Student: The target is a RidA family protein from a Spirochaetales bacterium: MHTLIPNKEAVRAGDLIFFGGVLNWDEDGTLKYPYNVEQQTEGILRRIEGYLKTEALGLEHLVYVTVYLTDIRHYDAMNKAYRRIMKDPLPPRKVVTGPLTVTGALVEMTAVASVHPPQVLSLTGS

The starting design is a 91-residue minibinder: MSEQMQAIIEVGYKITDALEAKHETKDEKEKERLNKEKNELVDKLIELLKQPAKDEQDRKDQKQYVESVIELKKEYFDKETVEKLLKELAQ

Co-folded model of the target and the binder:
């Protein structure tokens, strides 16, 4: 028997909420929209948004995002969906390419949210 | 992911870009040019879909992908293009 070690998708630690690797899972554990990076990007962000709402927060409370893509050729399509959904001010973001562990998944994300409004740093003052 | 599936996805990106550009422009000559470009890309996608798939699962993946693009961009697709694609997917 294969025993799964369940990982929490999100954990709140004080003022911060940490999201582990988020994929566009359906409630039954099936990947939604395999091979469609735009739909997967939107679904991942909507899943993150759904959790944040249970904490009375929104996507504007994200303070860091890491995007994992299977191939750089998906970057423009991913970014189009990301920019359509994310709220200003956009958090710091890193995009990394490499294989993912789920067949049909083209994108996965981790993120951090804060219960406090983000403060954008300025190099020249503001 | 098969080479055929990768090619299908990349043509899908180009179709999407053409549809969105057509929707955004107010220049009727540019709309006509983009519509012609989109039709040529749809014909290319259909040619790719007619090639034998690697296996039955790859065909199912191709169908799911194309259907998801139609759903995502339903506001931009003309009815004739959707019918043409769905007819091909039913094969």
């Amino acid at each position: 028997m294969h025993t799964l070690i369940p990982n929490k998708e999100a954990v709140r630690a004080g003022d911060l909420i940490f999201f582990g690797g988020v994929l566009n899972w359906d409630e039954d554990g099936t990947l939604k929209y395999p091979y469609n990076v735009e739909q997967q990007t939107e679904g991942i962000l909507r899943r993150i948004e759904g959790y944040l709402k249970t904490e009375a927060l929104g996507l504007e409370h994200l303070v860091y995002v890491t995007v994992y893509l299977t191939d750089i050729r998906h970057y423009d399509a991913m970014n189009k969906a990301y920019r359509r959904i994310m709220k200003d001010p956009l958090p710091p973001r890193k995009v990394v390419t490499g294989p993912l562990t789920v067949t049909g998944a083209l994108v996965e994300m981790t993120a951090v949210a804060s219960v406090h409004p983000p403060q954008v740093l300025s190099l020249t003052g503001s | 992911m098969s080479e055929q599936m990768q090619a299908i996805i990349e043509v899908g990106y180009k179709i999407t870009d053409a549809l969105e550009a057509k929707h955004e422009t107010k220049d009727e000559k540019e709309k006509e040019r983009l519509n012609k470009e989109k039709n040529e890309l749809v014909d290319k996608l259909i040619e790719l879909l007619k090639q034998p798939a690697k296996d039955e699962q790859d065909r199912k993946d191709q169908k799911q992908y194309v259907e998801s693009v139609i759903e995502l961009k339903k506001e931009y697709f003309d009815k004739e293009t959707v019918e043409k694609l769905l007819k091909e997917l039913a094969q």

Where do they meet?

Tutor: Binder M1, M5, I9, D61 and Y65 gather around Y35 in a target loop. Binder helix 1 also reaches target V37, R73, H74, A77 and K80, while helix 3 meets target Y33, N36, E38 and Q39. Every structure and outcome here is computed, with nothing measured in a lab.

Student: The first candidate has I9M, D61E, L72R and K73S. Binder I9 and D61 touch target Y35, L72 touches target E38 and Q39, and K73 pairs with that E38. Does predicted recognition improve?

Tutor: No, it worsens, and the binder has no reliable placement. Losing the salt bridge may contribute, but no edit is isolated.

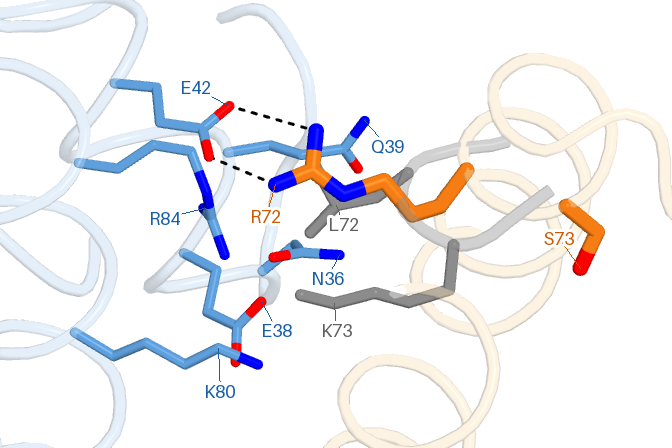
L72R and K73S near target E38 and Q39, with old side chains gray, new ones orange and target residues blue. The close-ups each come from a single predicted structure, whose polar contacts are dashed; the text follows the consensus of the predictions, so the two can differ.

Student: Binder Y65 lies against target Y35 and N36. What is the expected effect of Y65N?

Tutor: It is expected to diminish binding greatly. No dependable complex emerges; asparagine probably cannot replace the ring's broad packing surface.

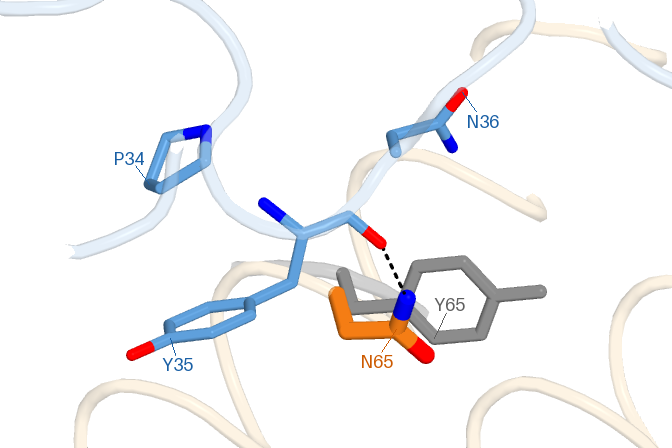
Y65N beside target P34, Y35 and N36.

Student: Take M5L, Y13Q, S68L and K73E. The originals respectively touch target Y35, hydrogen-bond to H74, hydrogen-bond to N36 and pair with E38. Does this retain, exceed or fall short of the working design's predicted binding?

Tutor: It falls far short, with placement uncertain. Lost hydrogen bonds or repulsion from target E38 could contribute.

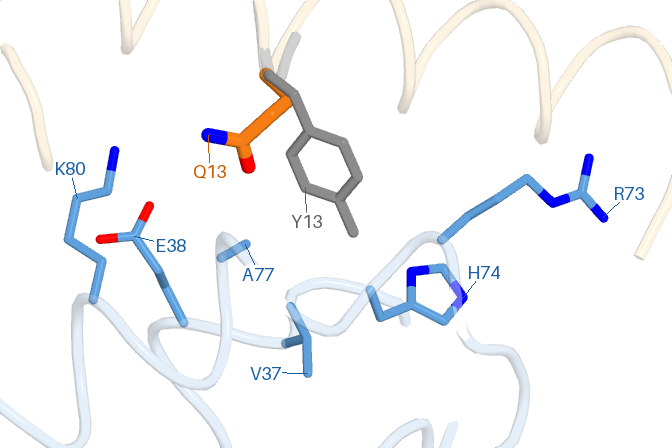
Y13Q overlaid on the earlier pose, near target V37, H74 and A77.

Student: Binder S68 touches target Y33 and hydrogen-bonds to target N36. Is modelled binding up, down or flat after S68A?

Tutor: Sharply down, without a trustworthy pose. Alanine removes only the hydroxyl, suggesting that its hydrogen bond matters.

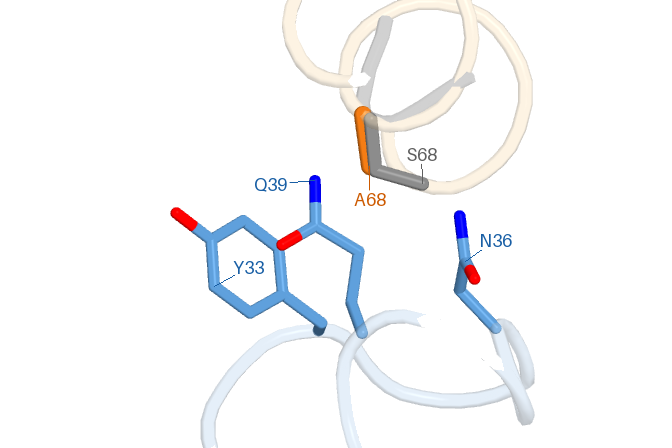
S68A overlaid on the earlier pose, near target Y33, N36 and Q39.

Student: E10D, Y13I, D61W and K73W change residues contacting target R73, H74, Y35 and E38, respectively. Do they improve predicted recognition?

Tutor: No, it worsens greatly. The contacts are unresolved, so crowding by the tryptophans is only a guess.

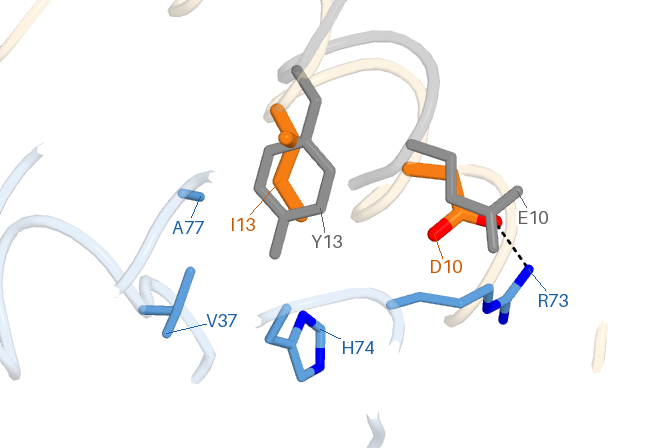
Y13I and E10D near target V37, R73, H74 and A77.

Student: Binder E10 forms a salt bridge with target R73, and D61 touches target Y35. What should E10M with D61G do?

Tutor: They are expected to enhance binding, and both enter the working design. M10 packs against target R73, while G61 only grazes target Y35. Binder M1 gains contact with target L106, and Q64 with target P34. Methionine may suit arginine's hydrocarbon stem, or removing aspartate may let its neighbours settle closer.

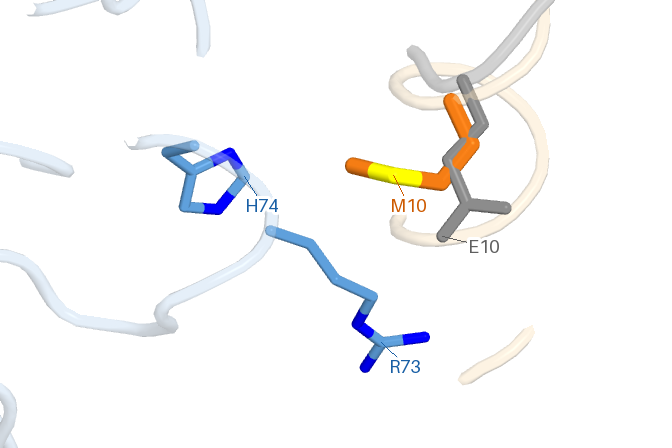
E10M beside target R73 and H74.

Student: Q6M, I9L, Q64H and Y65L replace residues touching target R73, Y35, P34 and the Y35–N36 pair, respectively. Does this candidate retain the working design's predicted binding?

Tutor: It falls far short, with no settled pose. As with Y65N, losing the aromatic ring is a plausible cause.

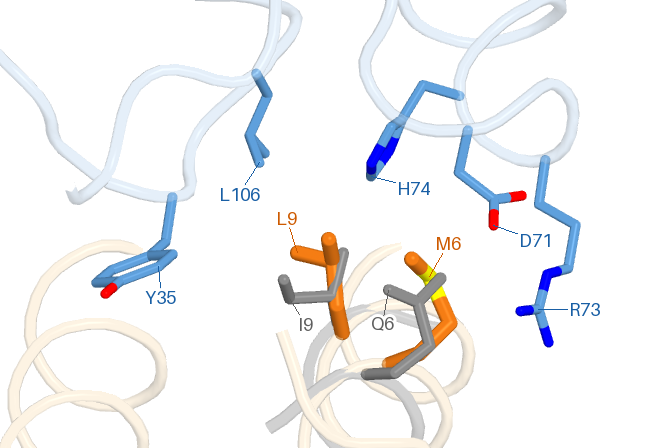
Q6M and I9L near target Y35, R73 and L106.

Student: Binder E71 only brushes target Y33. Up, down or flat after E71R?

Tutor: Predicted binding is down. Arginine also just brushes that ring, so the contacts don't explain it.

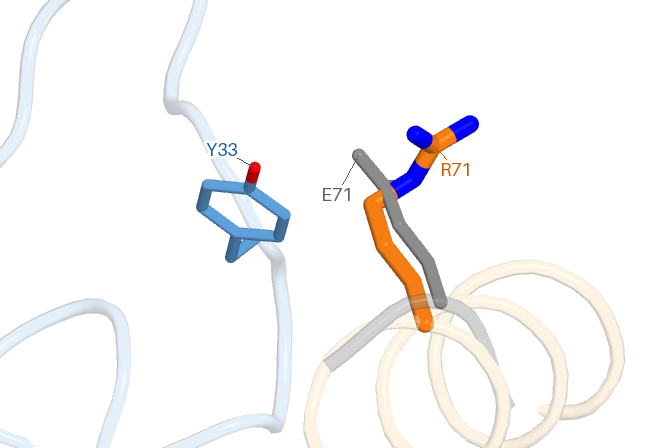
E71R beside target Y33.

Student: Binder Q6 touches target R73, while Y13 covers target V37, H74 and A77. Do Q6R and Y13E improve predicted recognition?

Tutor: No, it worsens. E13 keeps the hydrogen bond to target H74. R6 pairs with target D71 but sits near target R73, and binder S68 loses its bond to target N36. Repulsion and that lost bond may outweigh the new pairing.

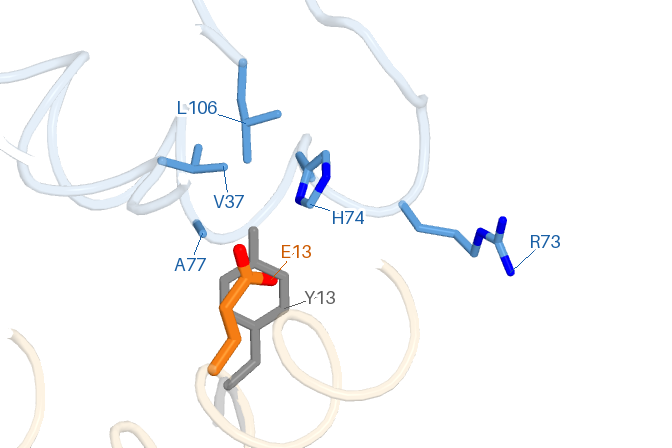
Y13E near target V37, R73, H74 and A77.

Student: Next come Y13T, D17R, E20D and L72N. Binder Y13 bonds to target H74, D17 grazes target K80, E20 pairs with that lysine, and L72 touches target E38 and Q39. What is expected?

Tutor: Diminished binding. R17 pairs with target D76 and D20 with target K80, but T13 hardly reaches target A77 and N72 keeps only target Q39. Lost packing may be responsible.

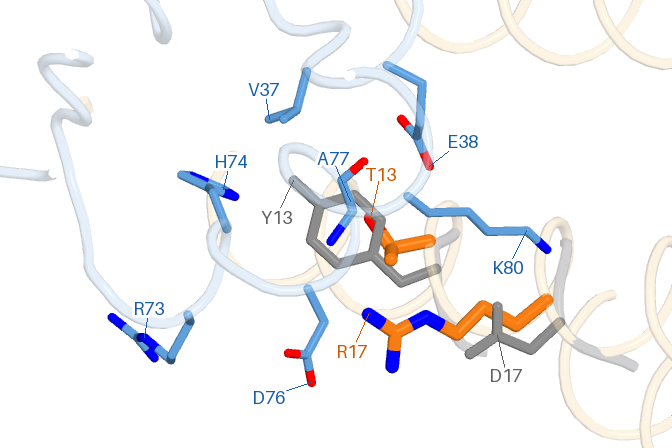
Y13T and D17R near target H74, D76, A77 and K80.

Student: Does Y13E alone, removing the ring from target V37, H74 and A77, retain, exceed or fall short of the working design's predicted binding?

Tutor: It roughly retains it, and the working design stays unchanged. E13 still bonds to target H74 and touches target A77, which may suffice. That points to Q6R as the liability in the earlier pair.

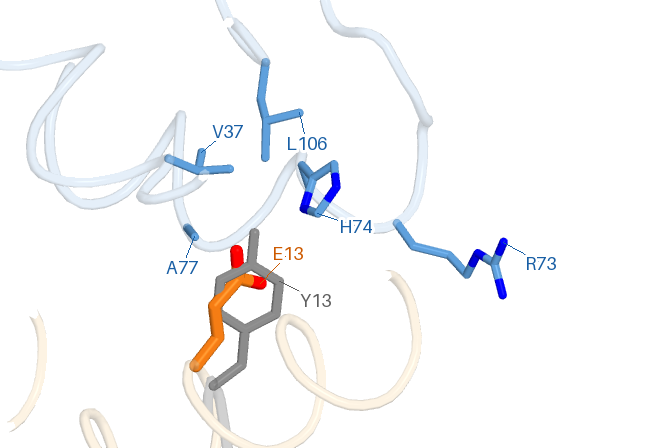
Y13E beside target V37, H74 and A77.

Student: M5A, M10V, Y13R and S68E alter partners of target Y35, R73, H74 and N36, respectively. Which way does modelled binding go?

Tutor: Far down, with no credible placement. Smaller side chains may lose packing, while glutamate may not fit the serine's space.

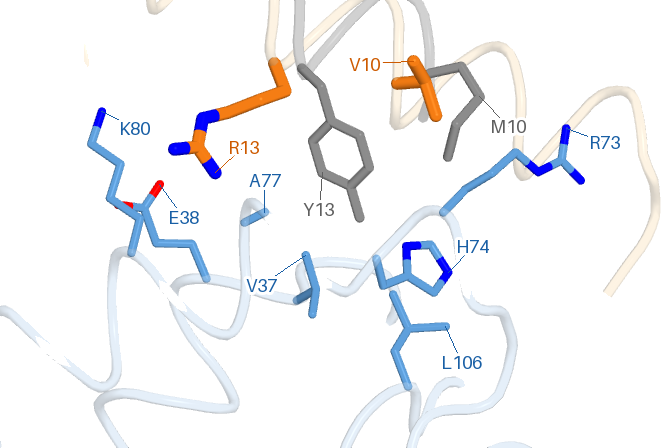
Y13R and M10V near target R73, H74 and A77.

Student: Binder E20 pairs with target K80 but lies near the like-charged target E38. Does E20L improve predicted recognition?

Tutor: No, it worsens. Leucine finds no lasting contact, suggesting that the salt bridge is worth more than the repulsion costs.

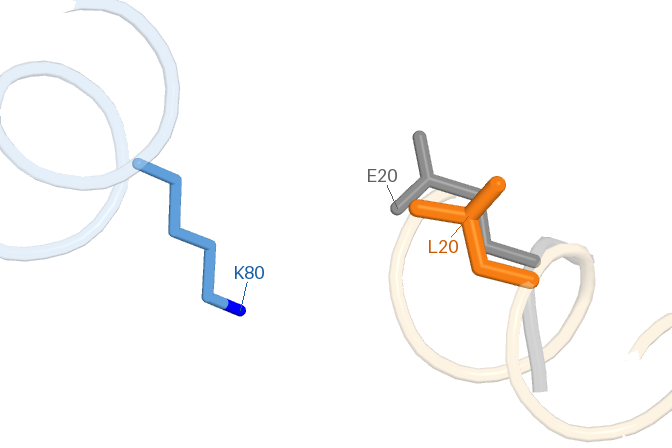
E20L beside target K80.

Student: What is expected from M5I, Q6L, Y13L and V69S? The originals contact target Y35, R73, H74 and, faintly, N36, respectively.

Tutor: Greatly diminished binding. I5 and L6 keep their partners, but L13 touches only target A77, and S69 remains marginal. The hydrogen bonds to target H74 and, from binder S68, to target N36 disappear, which probably contributes.

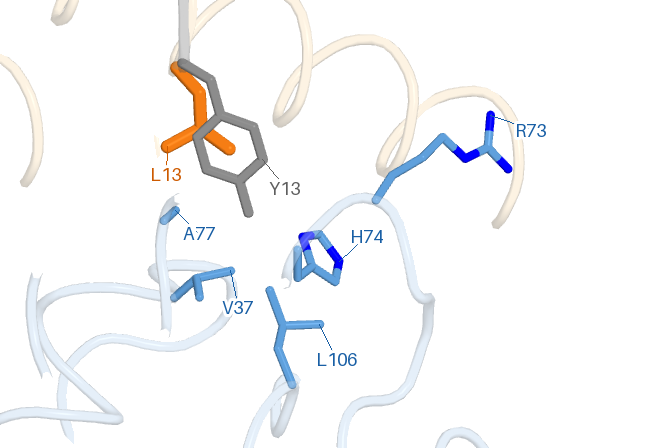
Y13L near target V37, H74 and A77.

Student: Consider M1F, M5V, E20Y and G61Y. Binder M1, M5 and, marginally, G61 meet target Y35; M1 also touches target L106, and E20 pairs with target K80. How does predicted binding compare with the working design's?

Tutor: It falls far short, leaving the pose undetermined. The added rings may crowd target Y35, and tyrosine cannot keep the salt bridge.

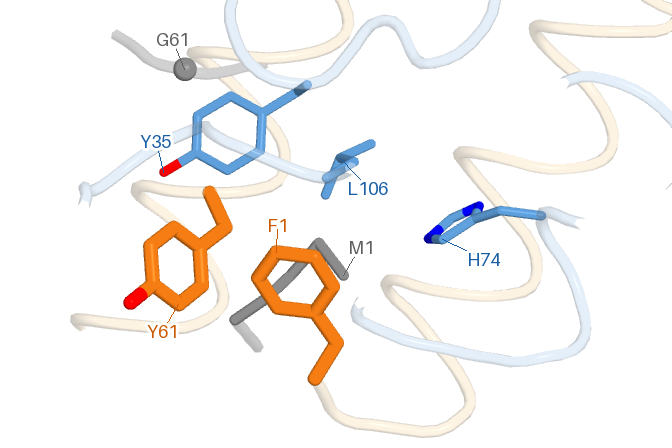
M1F and G61Y near target Y35, H74 and L106.

Student: Binder M5 and Y65 touch target Y35, S68 bonds to target N36, and L72 meets target E38 and Q39. Up, down or flat after M5K, Y65K, S68Y and L72R?

Tutor: Predicted binding is far down, with no reliable contacts to read. This candidate removes both Y65 and S68, each costly to replace alone, which may be explanation enough.

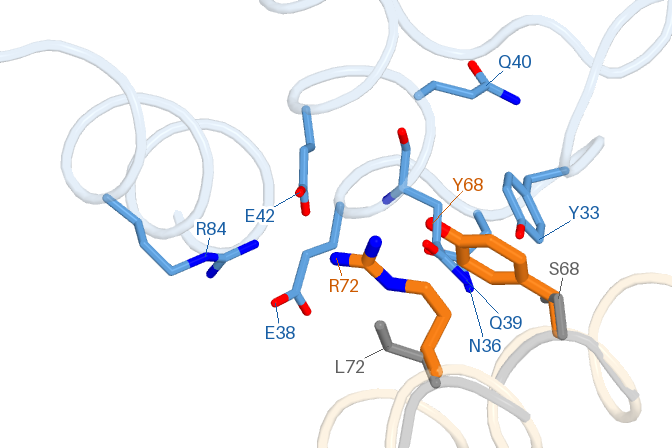
S68Y and L72R overlaid on the earlier pose, near target Y33, N36, E38 and Q39.

Student: Binder Q6 rests against target R73. Does Q6E improve predicted recognition?

Tutor: Yes, it improves, and the edit joins the working design. E6 forms a salt bridge with target R73, so the gain probably comes from adding a complementary charge at nearly the same size.

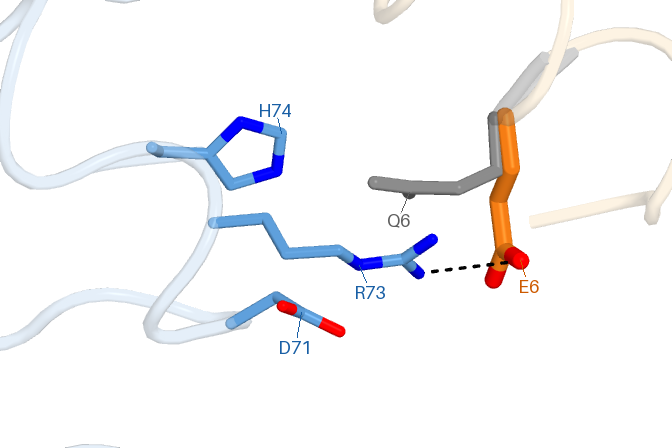
Q6E near target D71, R73 and H74.

Student: Binder Y13 covers target V37, H74 and A77, D17 pairs with target K80, Q64 touches target P34, and L72 meets target E38 and Q39. What is expected from Y13E, D17N, Q64A and L72Y?

Tutor: Enhanced binding, and all four are kept. Y72 hydrogen-bonds to target E38, E42 and R84, E13 to target H74, and N17 to target K80; A64 scarcely reaches target P34. Binder E20 gains a salt bridge with target R84, and S68 a hydrogen bond to target Q39. Tyrosine's reach and hydroxyl plausibly suit this polar patch, though no candidate isolates it.

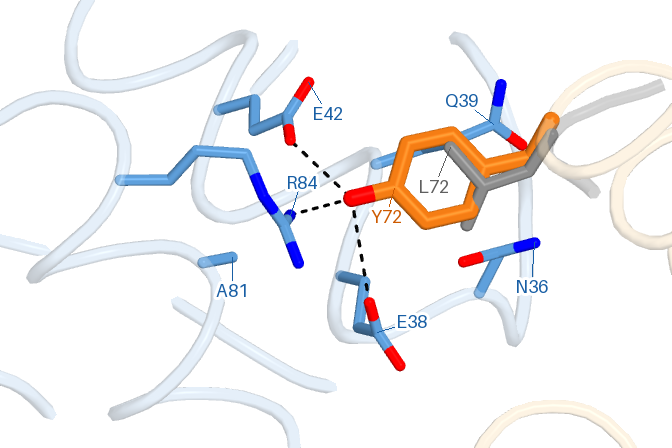
L72Y near target E38, Q39, E42 and R84.

Student: Which design is best overall?

Tutor: The one carrying Q6E, E10M, Y13E, D17N, D61G, Q64A and L72Y, with a confidently modelled interface and far better predicted binding than the start: MSEQMEAIIMVGEKITNALEAKHETKDEKEKERLNKEKNELVDKLIELLKQPAKDEQDRKGQKAYVESVIEYKKEYFDKETVEKLLKELAQ

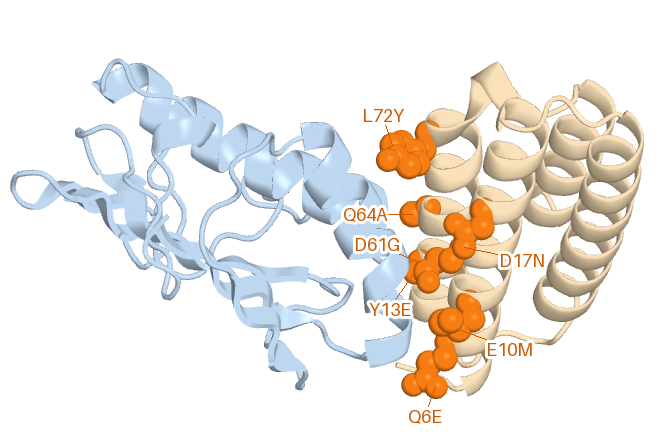
The final complex, with the target pale blue, the binder pale orange and side chains changed from the start as orange spheres.

Student: What does this target want from a binder?

Tutor: The predictions favor hydrophobic packing around target Y35 from binder M1, M5, I9 and aromatic Y65, plus a small hydroxyl at binder 68 for target N36. They favor glutamate at binder 6 and 20, facing target R73 and K80, and tyrosine or glutamate at 13 to hydrogen-bond with target H74. Binder M10, G61 and Y72 are supported only in combination with other edits.

They disfavor removing binder Y65's ring, S68's hydroxyl or E20's charge, and placing arginine at binder 71 or, apparently, 6. Bulky rings at binder 61 also look risky, though that evidence comes only from combined edits.